# Substitutions in a minibinder against a DUF943 family protein

The target was a DUF943 family protein from Enterobacterales, possibly a single domain of it.

Target sequence: MLVIFVSAVWWLSKPTEIIAAHGKSILLVKHFPYFKSQKIAWWEANKDMLKEKYGLPVTDEEGFYTVYILDYGDGYRVNRGTDEDADLLCFDDMKSKANCIEKEPLFRISHSRNIPLSYE

Starting binder: SLSEYLKEIEELEQQLSVLYKQIKANEKIYKEAKENGDYRLAMSAKRAVQELIRKFKKIQKELEKAKSKADKYLYSKR

Predicted complex (target, then binder):
């Protein structure tokens, strides 16, 4: 029973799809893993491809960077200027007026080097 | 806006990168000066490293605050 349940969940899980990168710090995805360990595993498995194809992270792996992974959700739409649309995230690097998504953060990757404190 | 929060994060990360390089450069100067017996230069390099580390730690604190602001903006809904 447990093995069947785990196998069914795994089989029904769609692979993560990369939709777009915006600026230096934003990645839009579909079907992002739910558990933190799976999110980390996905990032580690894909970071070389992300760097090569999308330029993320902006610096190398050993540098200082932050990347936010956001849910694409129902996709891009126009900000109508209503109160309901006040919380949309809108991207100014698109030519279309349908340049906003629902605010749905999924994950943040951040790297910062430690400096030894051995200098007295 | 989100772009303002991200720009602050980016600027702070760039400052840390510059400080890190300066720390490593002065550590090299310290080690070489010490090996060559140039104690005045070695002391100067050591003081520079100590000051650069203090600035680095300050910028790290500011970066964590900037990340917290961006997180709060992204997770908030009206």

All structures and changes in binding were computed, not measured.

## Helix contacts around target Y68 and F64

The first mutant combined I9V, K67E and L74P in the starting binder, which served as the initial reference. I9 had grazed target T66 and Y68, K67 had rested on target R108 and hydrogen-bonded to S110, and L74 had nestled among target Y68, L70, L89 and P105. Evaluation suggested far poorer binding, and no reliable complex emerged. Proline may have distorted helix 2 and emptied a hydrophobic site, although its effect was not isolated.

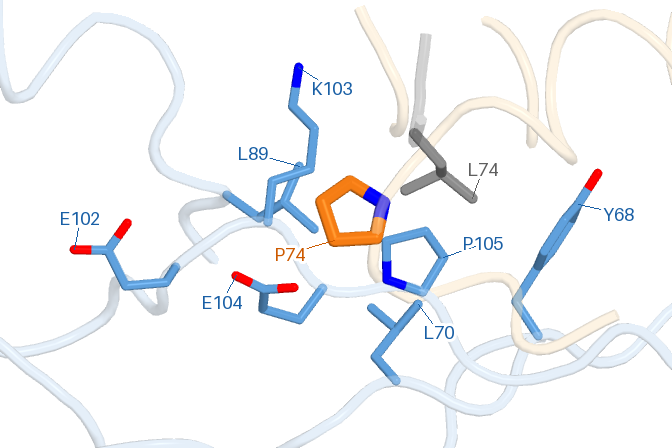
L74P laid onto the reference pose near target Y68, L70, L89 and P105, with the old side chain gray, the new one orange and target residues blue. Dashes in these pictures mark polar contacts in a single prediction; a bond that most other predictions lack is treated as absent in the text.

I9L, E13K and V49A came next. Besides the light contacts of I9, E13 had lain against target F64 and Y65 and hydrogen-bonded to T66, while V49 had touched target Y119. Once these substitutions were made, the predicted interaction was undermined. L9 only brushed target Y68, and A49 still reached Y119. K13 kept the aromatic contacts but lost the bonds to T66, plausibly because lysine cannot accept hydrogen bonds.

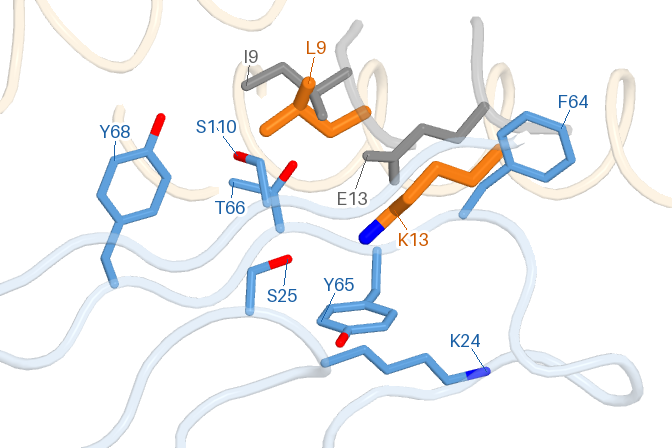
E13K and I9L with target K24, F64, Y65, T66 and Y68.

A70K replaced a small helix 2 residue that had sat against target Y68. With it in place, the modelled binder fell far short of the reference and had no dependable pose. The space beside the ring was probably too tight for a long, charged side chain.

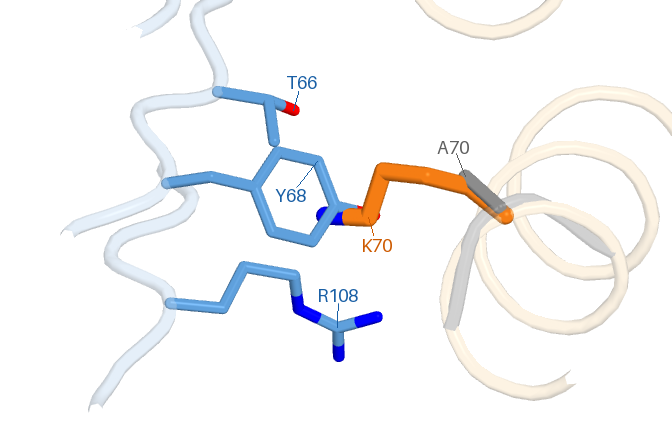
A70K laid onto the reference pose near target T66, Y68 and R108.

F56Q was paired with K77L. F56 had covered target F64 and I115, and K77, in the tail, had formed a salt bridge with target E104. This mutant was predicted to bind more loosely. Q56 merely skimmed target N114 and L77 target D87, while binder Y20, I23 and V49 lost contacts with target F64, I115 and Y119, respectively. Either the lost hydrophobic cover or the broken salt bridge could have been responsible.

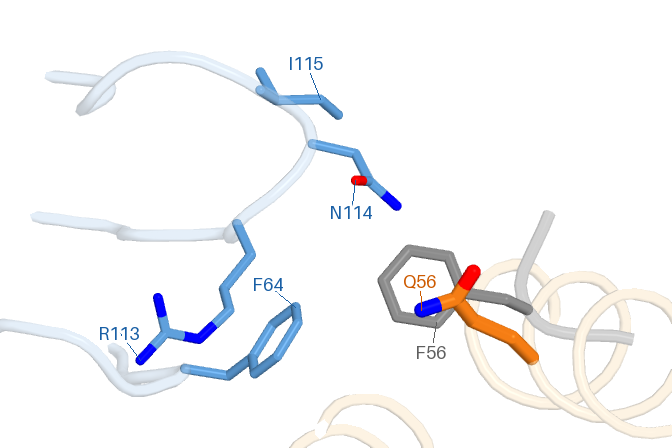
F56Q with target F64, R113, N114 and I115.

## The C-terminal tail and the target R108 site

R78Q changed the terminal residue, which had touched target D87 and bonded to it through the backbone. With glutamine in the sequence, computed affinity was higher, and this mutant became the reference. Q78 made the same contacts as arginine, so they did not explain the gain.

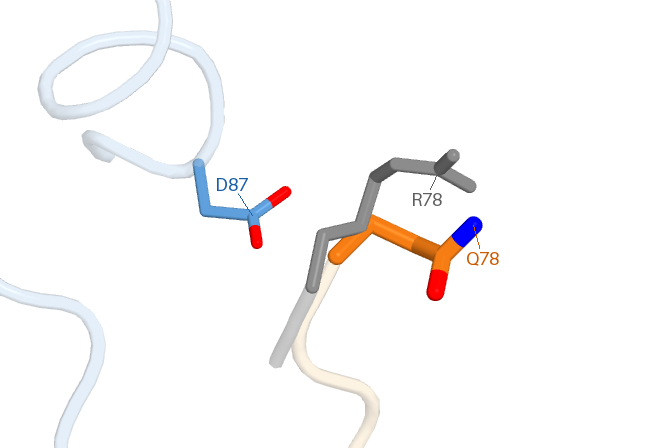
R78Q with target D87.

E13N and K67E altered the residues bonded to target T66 and S110, respectively. Together they strengthened predicted binding and were carried forward. N13 retained a hydrogen bond to target T66 and its contacts with F64 and Y65. E67 formed a salt bridge with target R108, hydrogen bonds to T66 and S110, and a backbone bond to Y68. Replacing a positive charge beside arginine with a negative one likely helped, though N13 may have contributed. The earlier setback with K67E therefore probably arose from its companion substitutions.

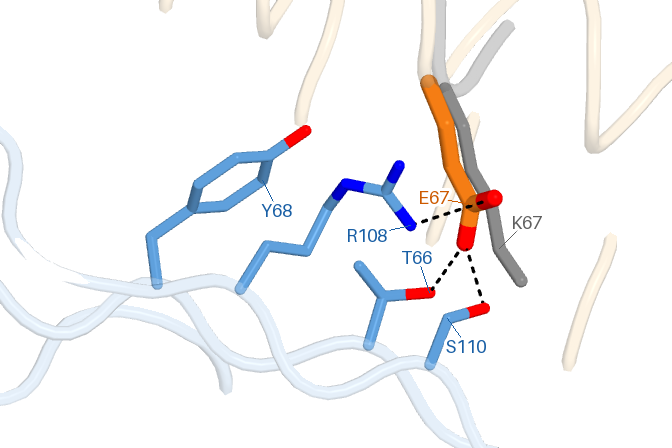
K67E with target T66, Y68, R108 and S110.

I9N was combined with D71Q. I9 now rested on target T66, while D71 hydrogen-bonded to target Y68 and paired with the charge of R108. The calculation suggested far poorer binding, without a credible docked structure. Neutralizing D71 presumably removed its salt bridge, but the loss of a nonpolar contact at position 9 could also have mattered.

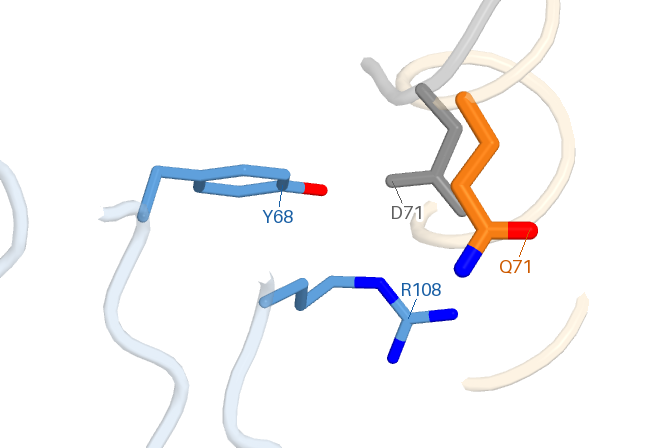
D71Q laid onto the reference pose near target Y68 and R108.

E67L alone replaced the glutamate that linked target T66, Y68, R108 and S110. Once it was made, the modelled interaction weakened. Leucine still lay against target T66 and R108, but the hydrogen bonds and salt bridge disappeared, implying that filling the space was not enough.

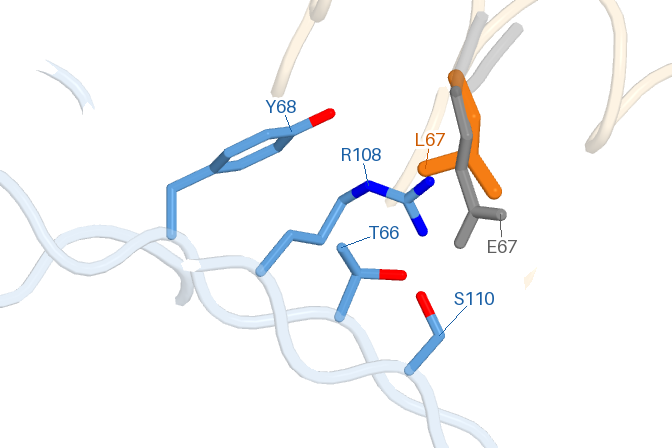
E67L with target T66, Y68, R108 and S110.

The next mutant carried K34L and K77L. K34 had made no consistent target contact, whereas K77 had paired with target E104. With both leucines in place, the binder was predicted to underperform the reference by a wide margin, and its placement was uncertain. Losing the tail's salt bridge may have hurt, as in the earlier K77L mutant, but the contacts did not account for so large a drop.

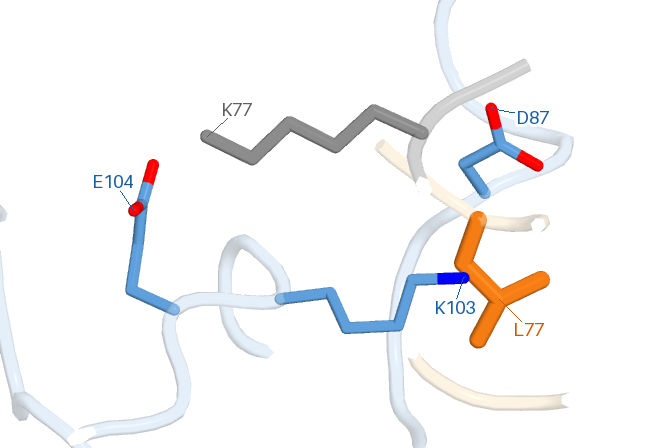
K77L laid onto the reference pose near target D87, K103 and E104.

## Helix 1 and binder position 67

Y20Q removed a ring that had spanned target E62, F64, R113 and I115. The resulting binder was expected to hold the target more loosely. Q20 touched only F64, and a new salt bridge between binder K24 and target E62 did not make up the difference. This broad patch seemed to need a large aromatic surface.

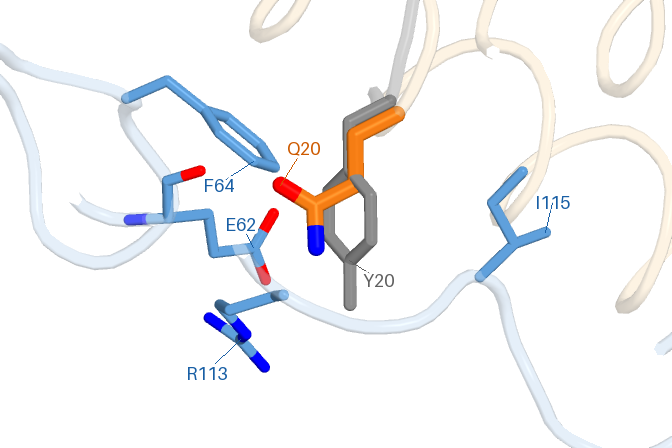
Y20Q with target E62, F64, R113 and I115.

K21N, K34E and E67D were introduced together. K21 had formed a salt bridge with target D60 and touched E62, K34 had lacked a lasting partner, and E67 had held its polar network around target R108. With these in the sequence, predicted affinity was much lower and no convincing complex formed. Aspartate may have been too short for that network, while the other substitutions removed positive charge that might have complemented the target's acidic loop.

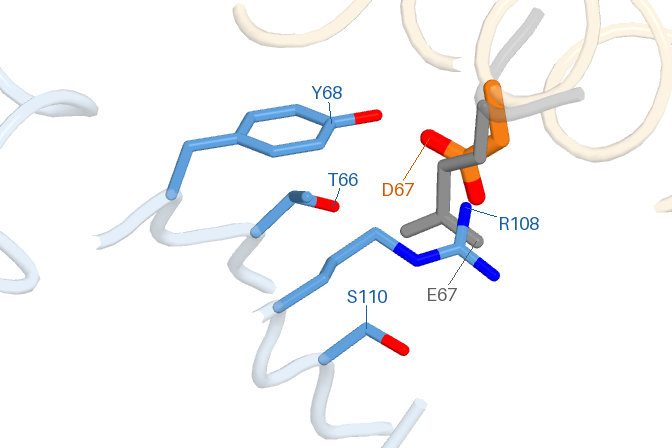
E67D with target T66, Y68, R108 and S110.

L2F, E10D and V49T followed. L2 had touched target L89, E10 had formed a salt bridge with target K24, and V49 had leaned on target Y119. The combination strengthened computed binding and became the reference. F2 reached target I26 and Y68 as well as L89, D10 only grazed target K24, and T49 stayed against Y119. Binder K24 also gained a salt bridge with target E62. Wider hydrophobic coverage by phenylalanine was a plausible cause, though it was not tested alone.

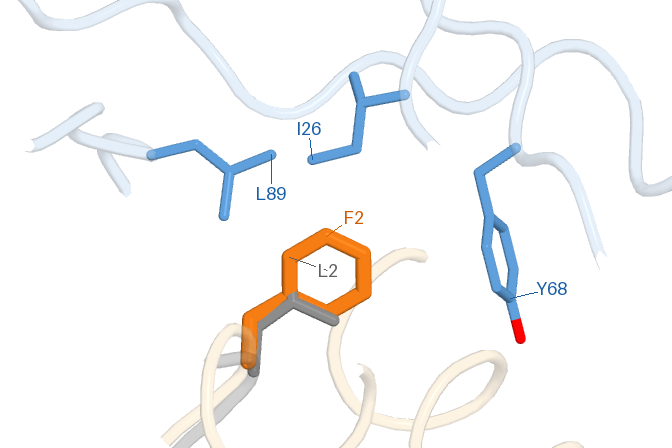
L2F with target I26, Y68 and L89.

Another mutant combined Q50T, Q60K and E67F. Q50 had no persistent contact, Q60 had brushed target S112, and E67 had bonded to target T66, Y68, R108 and S110. Modelling suggested far poorer binding. T50 remained uninvolved and K60 skimmed target S112 and R113. F67 lay against target T66, R108 and S110 without polar bonds, and binder A70 lost contact with target Y68. As with leucine, the missing polar network was a likely cause, perhaps compounded by the ring's bulk.

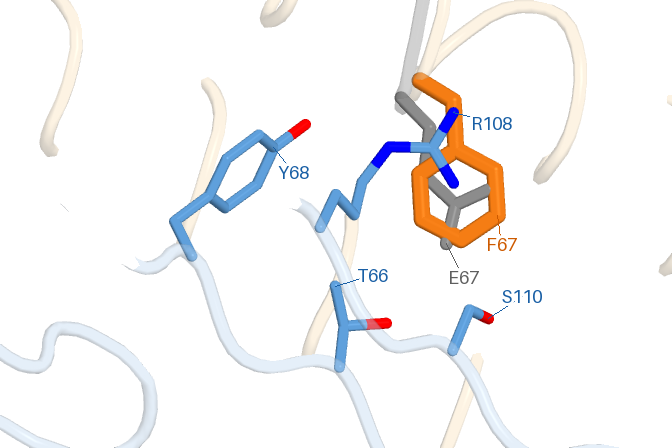
E67F with target T66, Y68, R108 and S110.

## Aromatic contacts and the ends of the binder

Y30K and F56M replaced rings that had contacted target Y119 and the target F64/I115 patch, respectively. Once both were made, the predicted interaction was undermined. K30 left Y119 and scarcely reached target E120, whereas M56 kept both of its partners. The lost tyrosine contact may have been the cost, or methionine may have fitted less snugly than phenylalanine.

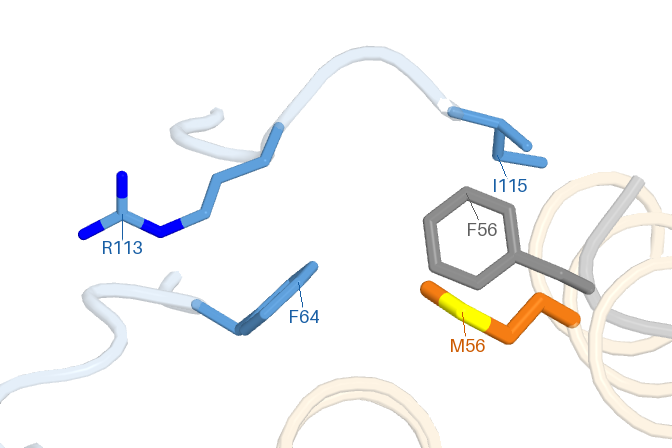
F56M with target F64, R113 and I115.

Q50F accompanied S76A. Q50 had stayed clear of the target, and S76 had bonded to target K103 through both backbone and side chain. With these in place, the binder appeared in the prediction to roughly match the reference, which was retained. F50 found no partner and A76 kept the backbone bond, suggesting that the serine hydroxyl added little.

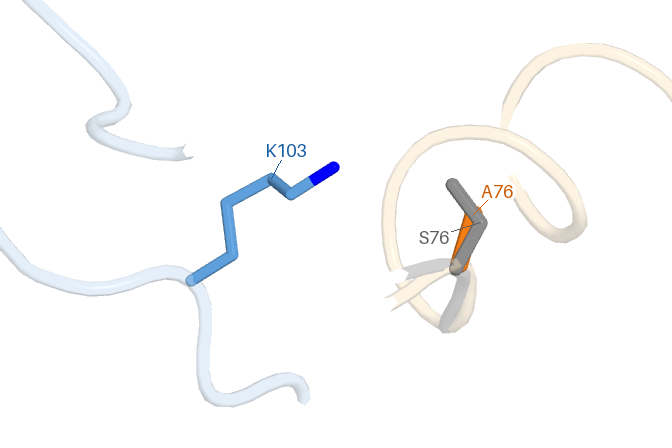
S76A with target K103.

F2A was paired with K24M. F2 had covered target I26, Y68 and L89, and binder K24 had formed a salt bridge with target E62. The mutant was predicted to bind more loosely. A2 made only glancing contact with target L89, and M24 traded the salt bridge for contact with target P116. The result fitted a preference for bulk at position 2, although either substitution could have contributed.

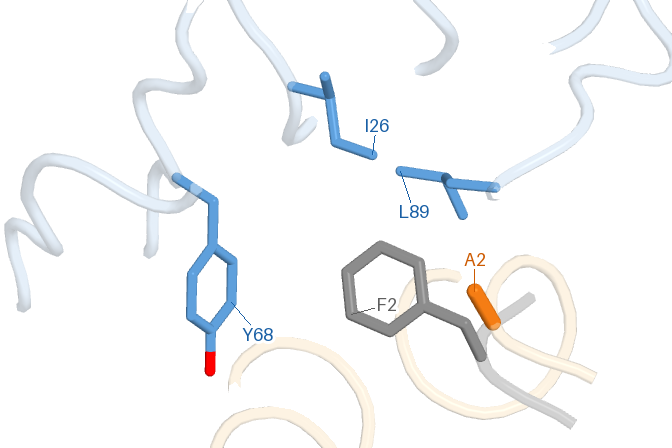
F2A with target I26, Y68 and L89.

## The whole interface

The best design carried L2F, E10D, E13N, V49T, K67E and R78Q. It had a confidently modelled interface and was predicted to bind far better than the starting binder.

Final binder: SFSEYLKEIDELNQQLSVLYKQIKANEKIYKEAKENGDYRLAMSAKRATQELIRKFKKIQKELEKAESKADKYLYSKQ

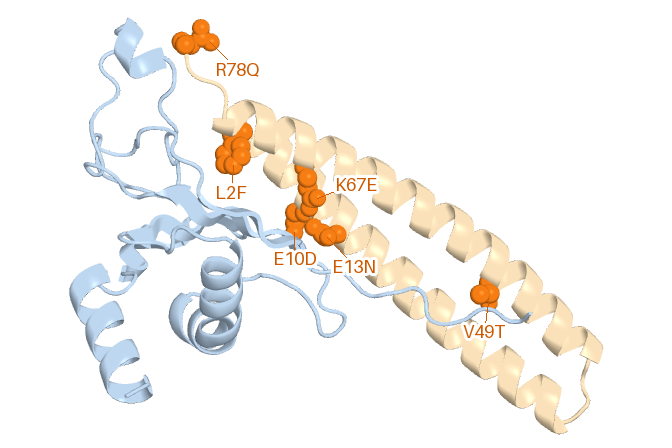
The final complex, with the target pale blue, the binder pale orange and side chains that differ from the start as orange spheres.

The predictions favored hydrophobic cover of two target patches: binder F2 and L74 around target Y68 and L89, and binder Y20 and F56 around target F64. Between these patches they favored a small residue at binder position 70, a hydrogen-bond acceptor such as N13 facing target T66, and acidic E67 and D71 facing target R108. Glutamine was preferred to arginine at position 78, for reasons the contacts did not reveal.

Single substitutions argued against lysine at 70, leucine at 67 and glutamine at 20. Combined substitutions argued more tentatively against proline at 74, shortening E67, neutralizing D71, replacing I9, shrinking F2, and giving up the rings of Y30 and F56. They also favored keeping binder K21, K24 and K77, which faced acidic target residues in at least some of the models.